Interviewer: The target is the gp53-like domain-containing protein from Enterobacter asburiae, with this sequence: TGGNIVAGQGLYESGGAVRVYSSNNPPPSTIIDAIGSGGGWQQDSSGLIMQMGVVNRVGPSTGVTFPRAFPNYCIGVLLTLNMYIGSLKDSDANIRVLSHDQNGFSYGAAGEPETTSFWVAFGK

The starting nanobody, numbered sequentially along its chain, is: QVQLVESGGGLVQPGGSLRLSCVASGFTVSRYSMNWFRQAPGKEREFVAGVQRNGGTTYYADSVKGRFTVSRDDAKNTVYLQMNSLKPEDTGVYYCKRQSAYIEGDLWGQGTQVTVSS

Predicted structure:
């Protein structure tokens, strides 16, 4: 039924030019930070990149630089008010994305300056 | 290594002026929103002014609008805060901050003291 293939120098394809992906030769990978410890990004094998984080709002407009620039384009940013762990204040804030590009985005909201927001962005 | 170093604080009389500098090393300031905050004794830090990534759009807290000007010199990798018409309520430690994609990644300088008193 089963058995292992053991290759002392690795497994290759394409006439020896390309090493086969495996646990000790993985495909290009990403580093993901969990939401509770910060932000992060992930790229799948199709090249789709998802990035995310929680940011403090400053001033009437807050600019955010992505942890990783999108190589080709940013499709968009979704963003929601995350009223900081511990309290929700009564506010008429209208949170919205003001702009985005390959390197980041900006957003605005009314309300108090210590409000946080969760964001996620997709692109390639 | 990545850091921010503020300078230019001091003692000044009401109505006077000061120019603060925030020199960055280890990264390019124009790629990030750079902000000034201040903290008076016994109070929380409050936003003062900032300059956006891309294009350099500036923005200000209402309490300093018209009196303070934030700017960026990309060649010197430095952000400035020109403070005019200073008032006693402007007294505090002024901090430079690089806005991060996540809260724990925010970069702060050590701060520079500004004291406005007669």
């Amino acid at each position: 039924t089963g058995g292992n293939i053991v290759a002392g120098q690795g497994l290759y394809e394409s006439g020896g030019a390309v090493r086969v992906y495996s646990s000790n030769n993985p495909p290009p990978s990403t580093i993901i930070d969990a939401i509770g410890s910060g932000g992060g990004w992930q790229q799948d094998s199709s090249g789709l990149i998802m990035q995310m984080g929680v940011v403090n709002r400053v001033g009437p407009s807050t600019g955010v630089t992505f942890p990783r620039a999108f190589p080709n384009y940013c499709i968009g940013v979704l963003l929601t008010l995350n009223m900081y762990i511990g309290s929700l204040k009564d506010s008429d804030a209208n949170i919205r994305v003001l702009s985005h590009d390959q390197n980041g985005f900006s957003y605005g909201a009314a309300g108090e300056p210590e409000t946080t927001s969760f964001w996620v962005a997709f692109g390639k | 290594q990545v850091q921010l170093v503020e300078s230019g604080g001091g003692l000044v009389q009401p109505g006077g002026s000061l120019r603060l500098s925030c020199v960055a090393s280890g990264f390019t300031v124009s790629r990030y929103s750079m902000n000034w905050f201040r903290q008076a004794p016994g109070k929380e830090r409050e936003f003062v002014a900032g300059v956006q990534r891309n294009g350099g759009t500036t923005y200000y807290a209402d309490s300093v609008k018209g009196r303070f000007t934030v700017s960026r010199d990309d060649a010197k990798n430095t952000v400035y805060l020109q403070m005019n018409s200073l008032k006693p309520e402007d007294t505090g430690v002024y901090y430079c901050k690089r806005q991060s994609a996540y809260i724990e990644g925010d970069l702060w300088g050590q701060g520079t003291q500004v004291t406005v008193s007669s």

Designer: All structures and binding outcomes here come from computation, not measurement.

Interviewer: Take the binder substitutions N to R at position 35 and Y to F at position 102. Is this variant a predicted improvement?

Designer: No, it's a step backward. In the template, our best design so far, N35 in CDR1 grazes target V58, and Y102 in CDR3 rests against target G38. The variant can't be placed reliably. A long, charged arginine may fit poorly beside valine, but the substitutions' effects can't be separated.

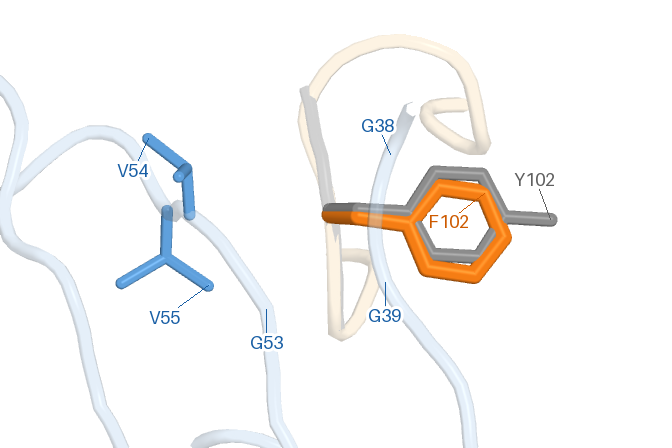
Y to F at position 102 near target G38, G39 and G53, with the old side chain gray, the new one orange and target residues blue. The close-ups each come from a single predicted structure, whose polar contacts are dashed; the discussion ignores those that don't recur across predictions.

Interviewer: Is predicted binding lost with D to S at position 106?

Designer: Yes, it declines. D106 in CDR3 only brushes target N56, and the variant has no dependable pose. So faint a contact doesn't readily explain the drop.

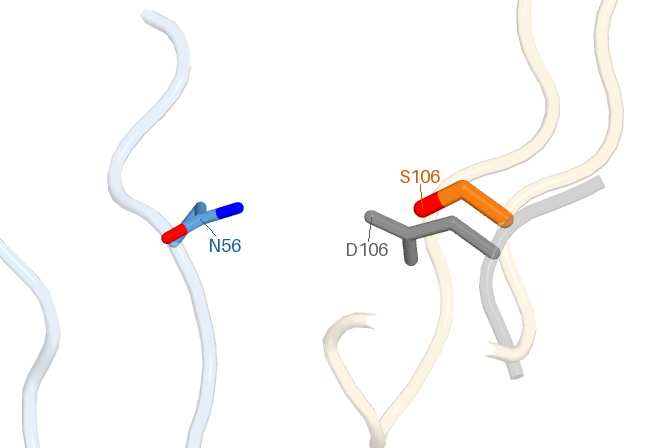
D to S at position 106, beside target N56.

Interviewer: Is I to T at position 103 likely to make the binder stickier?

Designer: No, likely less sticky. I103 in CDR3 hydrogen-bonds backbone to backbone with target V54 and nestles against target V54, V55, N56 and T116. The variant's placement is uncertain, but threonine presumably brings a hydroxyl to a patch that prefers hydrocarbon.

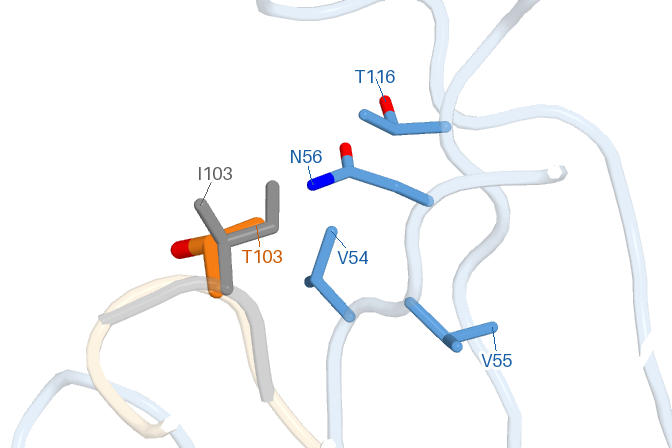
I to T at position 103, with target V54, V55, N56 and T116.

Interviewer: With N to K at position 54 and I to F at position 103, does the variant gain or lose predicted affinity?

Designer: It loses a great deal, and no clear pose emerges. N54 in CDR2 hydrogen-bonds to target D101 in the template. Lysine offers a complementary charge but may be too long, while phenylalanine may crowd the target strand that I103 lies against. Either could be responsible.

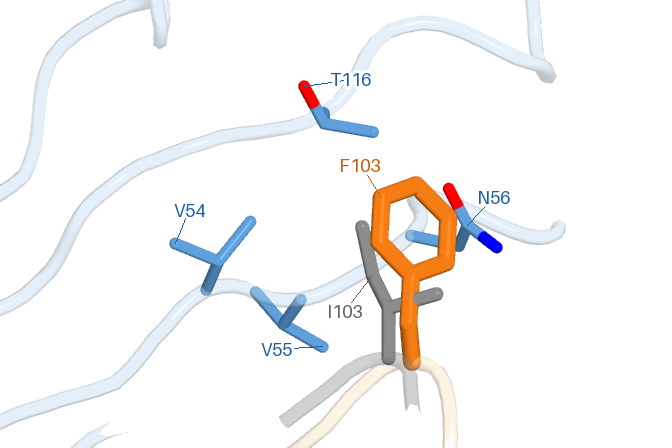
I to F at position 103, with target V54, V55, N56 and T116.

Interviewer: Will I to M at position 103 let the binder engage more strongly?

Designer: No, less strongly, according to the prediction, and the pose is unresolved. Methionine is hydrophobic too, but longer and more flexible. I infer that the surface around target V54 wants a compact, branched shape as well as a nonpolar one.

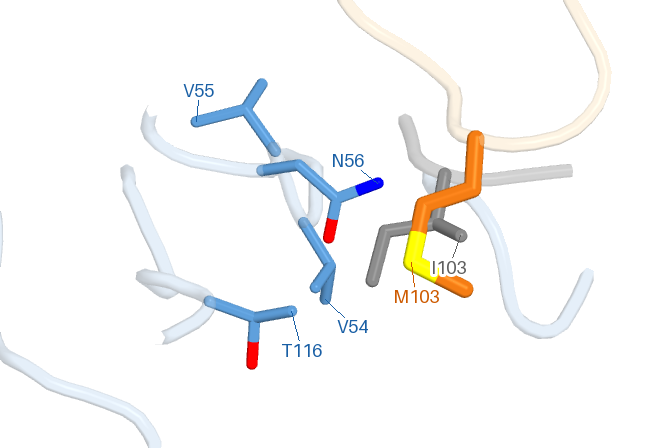
I to M at position 103, with target V54, V55, N56 and T116.

Interviewer: True or false: R to F at position 53, A to D at position 101 and Y to M at position 102 make a weaker predicted binder.

Designer: True, far weaker, with no trustworthy pose. R53 in CDR2 forms a salt bridge with target D101 and hydrogen-bonds to the backbone of target V64 and G104. Phenylalanine's ring can do neither. Aspartate puts charge where binder A101, in CDR3, meets nonpolar target P67, and methionine removes the ring beside target G38. All could contribute.

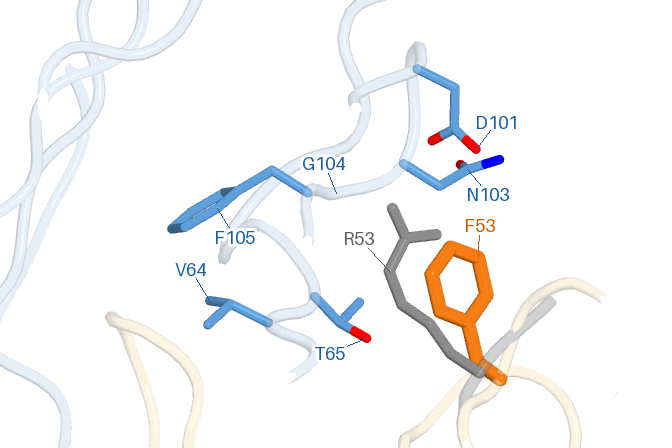
R to F at position 53, laid onto the template's pose near target V64, D101 and G104.

Interviewer: Is the variant with R to K at position 53 and Y to I at position 59 a predicted improvement?

Designer: No, it's a setback, and its position on the target is unclear. Lysine keeps the charge but lacks arginine's broad array of hydrogen-bond donors. Isoleucine removes the CDR2 ring lying against target P60. Charge alone may not suffice at 53, though this pair can't establish that.

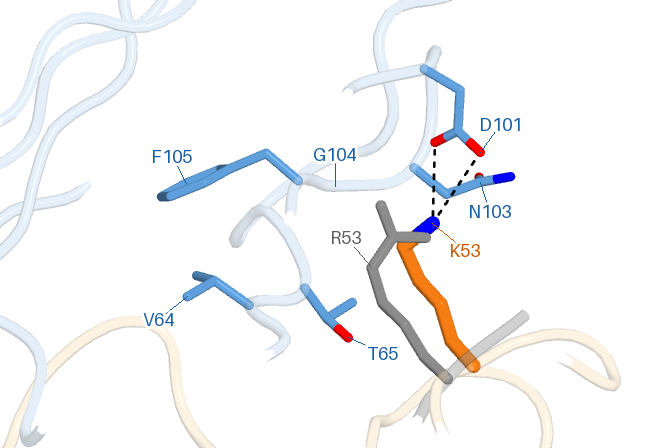
R to K at position 53, with target V64, D101 and G104.

Interviewer: Is predicted binding lost with R to W at position 53, A to G at position 101 and Y to F at position 102?

Designer: Yes, it declines, and no pose is convincing. Tryptophan can't reproduce the salt bridge to target D101. Glycine removes the methyl group near target P67 and may loosen CDR3, while phenylalanine drops tyrosine's hydroxyl. I can't single out a cause.

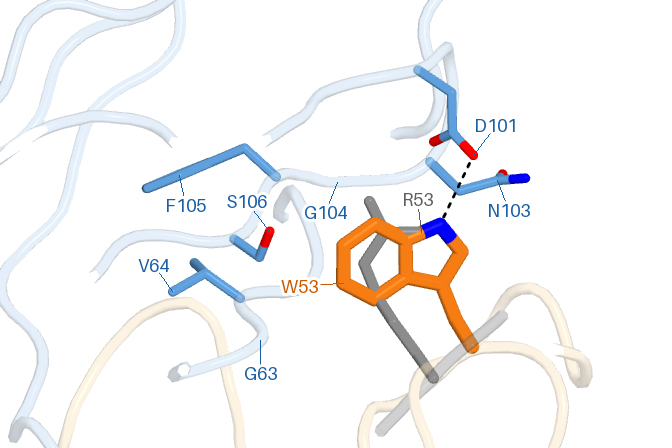
R to W at position 53, with target V64, D101, G104 and F105.

Interviewer: Are N to F at position 54 and Y to K at position 102 likely to make it stickier?

Designer: No, likely much less sticky, with no settled pose. Phenylalanine's side chain can't make N54's hydrogen bond to target D101. Lysine replaces a flat ring with a flexible charge, plausibly a poor match for the glycine-rich loop around target G38.

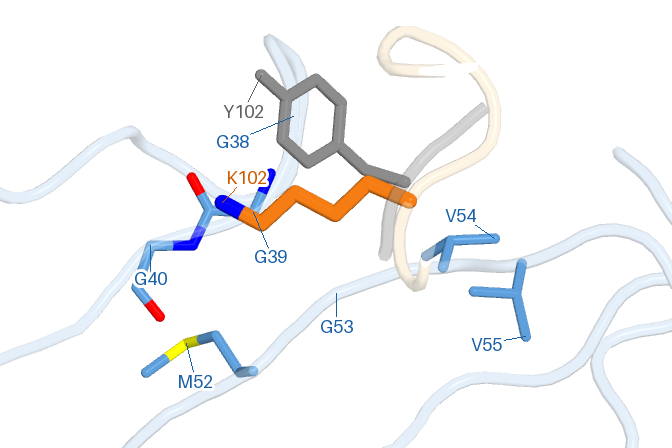
Y to K at position 102, laid onto the template's pose near target G38, G39 and G40.

Interviewer: Does A to P at position 101 with I to V at position 103 gain or lose predicted affinity?

Designer: It gains greatly, and this becomes the template. P101 keeps the contact with target P67 and the backbone hydrogen bond to target W119, and now also presses against that tryptophan. V103 retains isoleucine's contacts and adds a backbone hydrogen bond to target N56.

Elsewhere, binder Y102 reaches target G53 and P67, and binder D106 hydrogen-bonds to target N56, although binder S33 loses its hydrogen bond to target G63. Proline may stiffen CDR3 while the smaller valine lets it sit closer, but the credit belongs to the pair.

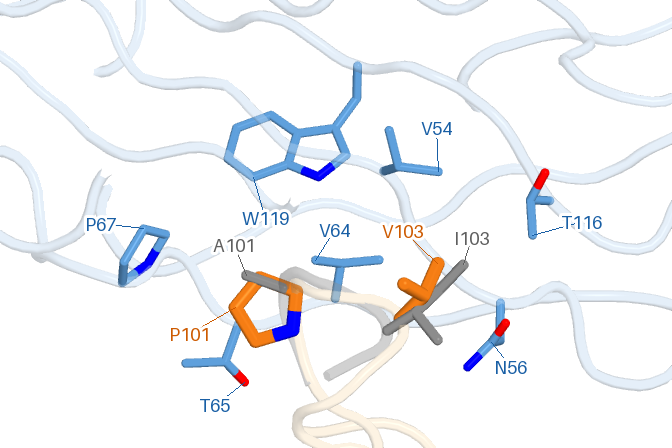
A to P at position 101 and I to V at position 103, with target V54, N56, P67 and W119.

Interviewer: Will Y to R at position 59 and Y to E at position 102 let it engage more strongly?

Designer: No, far less strongly in the prediction, which finds no reliable pose. In this template, Y59 touches target P60 and S61 and hydrogen-bonds to the latter's backbone. Y102 covers target G38, G39, G53 and P67. Both substitutions bring charge to uncharged surfaces, which probably offer little compensation for shedding water.

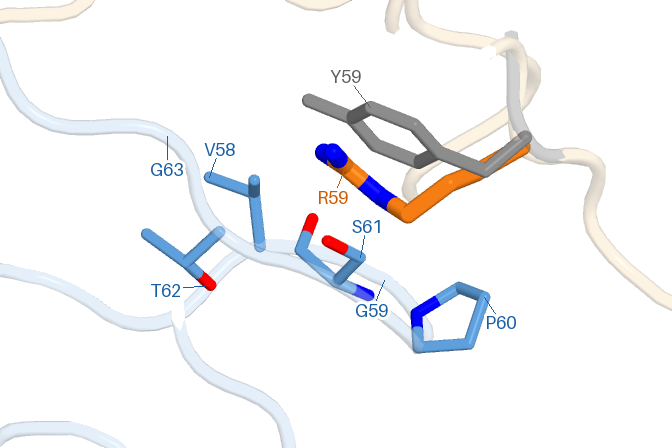
Y to R at position 59, laid onto the template's pose near target P60 and S61.

Interviewer: True or false: Y to F at position 102, alone, weakens predicted binding.

Designer: False, it strengthens it, and we carry it forward. F102 keeps tyrosine's contacts and adds target G40. Glycines expose flat backbone for a ring to lie on, and the hydroxyl seems unnecessary there. This substitution appeared in losing variants earlier, but with other changes and on a different template.

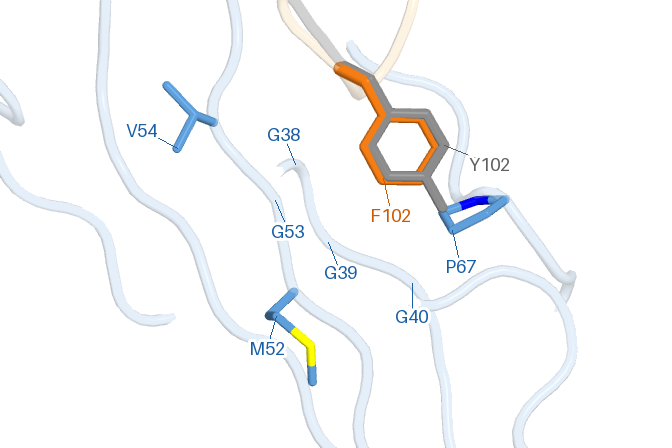
Y to F at position 102, with target G38, G39, G40, G53 and P67.

Interviewer: Is R to Y at position 53 a predicted improvement over that template?

Designer: No, it's a long step backward. The binder adopts a different pose, with Y53 against target S37 and G38. Arginine's salt bridge to target D101 and its hydrogen bonds to target V64 and G104 are gone, suggesting that this template relies on them to hold its orientation.

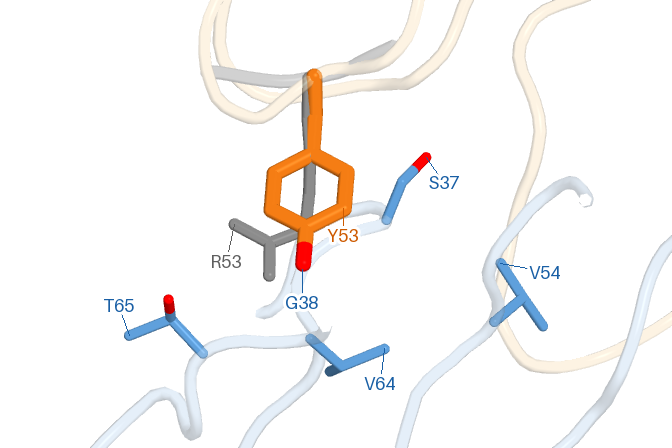
R to Y at position 53 near target S37 and G38, with the old binder laid onto the new pose.

Interviewer: Is predicted binding lost with Q to F at position 52, T to S at position 57 and Y to Q at position 59?

Designer: No, it's gained, and this CDR2 variant becomes the template. Q52 hydrogen-bonded to target S61 and the backbone of target G63, whereas F52 lies against both. Q59 gives up contact with target P60 but touches target S61 and hydrogen-bonds to its backbone. Position 57 makes no lasting contact before or after.

Binder S33 also regains its hydrogen bond to target G63, and binder R53 touches target T65. A ring may suit that flat stretch, but no substitution here is isolated.

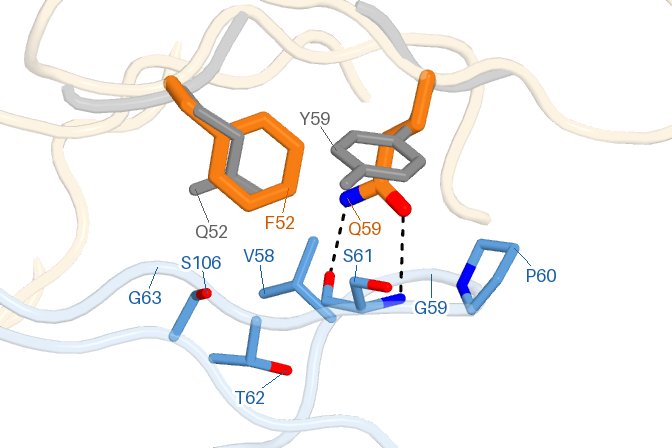
Q to F at position 52 and Y to Q at position 59, with target P60, S61 and G63.

Interviewer: On this template, is R to Y at position 53 likely to make the binder stickier?

Designer: No, likely about unchanged, so R53 stays. This time tyrosine occupies arginine's site, contacting target G63, V64, D101, N103, G104 and F105. It trades the salt bridge for a hydrogen bond to target D101, and also bonds to the backbone of target G104 and F105. Perhaps the revised CDR2 steadies the pose enough to accommodate it.

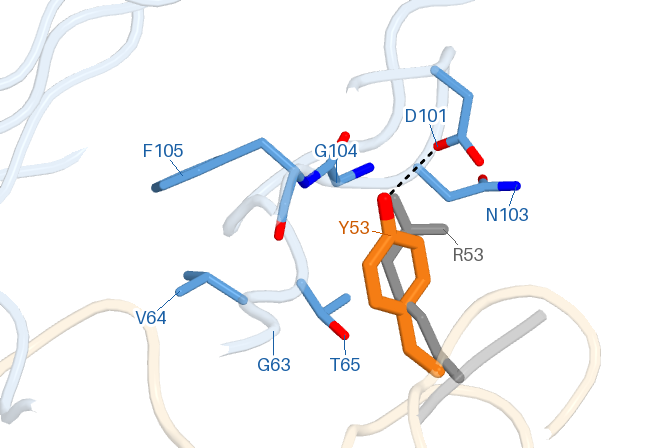
R to Y at position 53, with target V64, D101, G104 and F105.

Interviewer: Does S to L at position 33 gain or lose predicted affinity?

Designer: It loses heavily, leaving no credible pose. S33 in CDR1 sits against target G63 and hydrogen-bonds to its backbone. Leucine lacks the hydroxyl, but an earlier variant improved despite losing that bond, so bulk is the likelier problem.

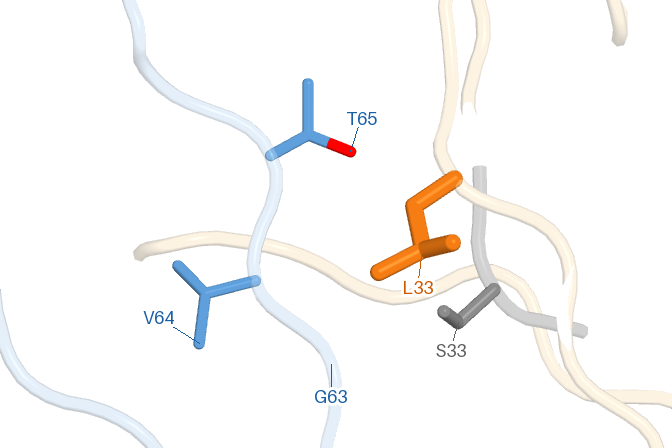
S to L at position 33, with target G63, V64 and T65.

Interviewer: Which design is best overall?

Designer: The one carrying F52, S57, Q59, P101, F102 and V103. Its predicted binding is far better than the start's, with moderate confidence in the interface. Its sequence is: QVQLVESGGGLVQPGGSLRLSCVASGFTVSRYSMNWFRQAPGKEREFVAGVFRNGGSTQYADSVKGRFTVSRDDAKNTVYLQMNSLKPEDTGVYYCKRQSPFVEGDLWGQGTQVTVSS

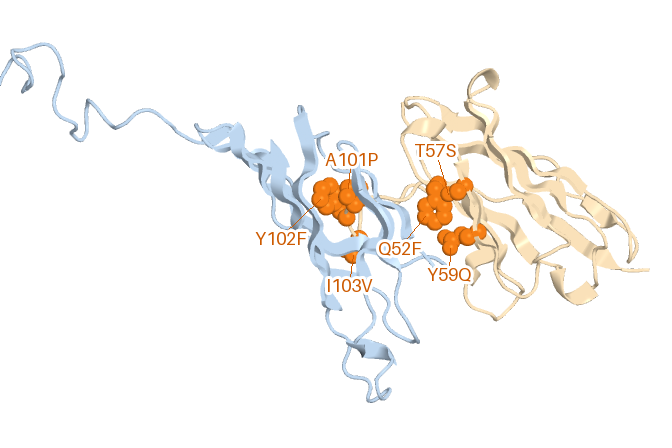
The whole final complex, with the target pale blue, the binder pale orange and side chains that differ from the start as orange spheres.

Interviewer: What does this target want from a binder?

Designer: The predictions favor a close-fitting, nonpolar stretch of CDR3: proline at 101 against target P67 and W119, phenylalanine at 102 over the target's glycines, and valine at 103 bonding through its backbone to target V54 and N56. Binder D106 adds a hydrogen bond to target N56.

In CDR2, they favor hydrogen-bonding side chains facing target D101: asparagine at 54 and arginine at 53, where tyrosine keeps pace only on the revised CDR2. F52 and Q59, introduced together with S57, meet target S61. Position 33 is best kept small.

They disfavor bulk at 33 and polar or long, flexible side chains at 103. Charge at 101 or 102 also looks unwise, though that evidence comes only from combined substitutions.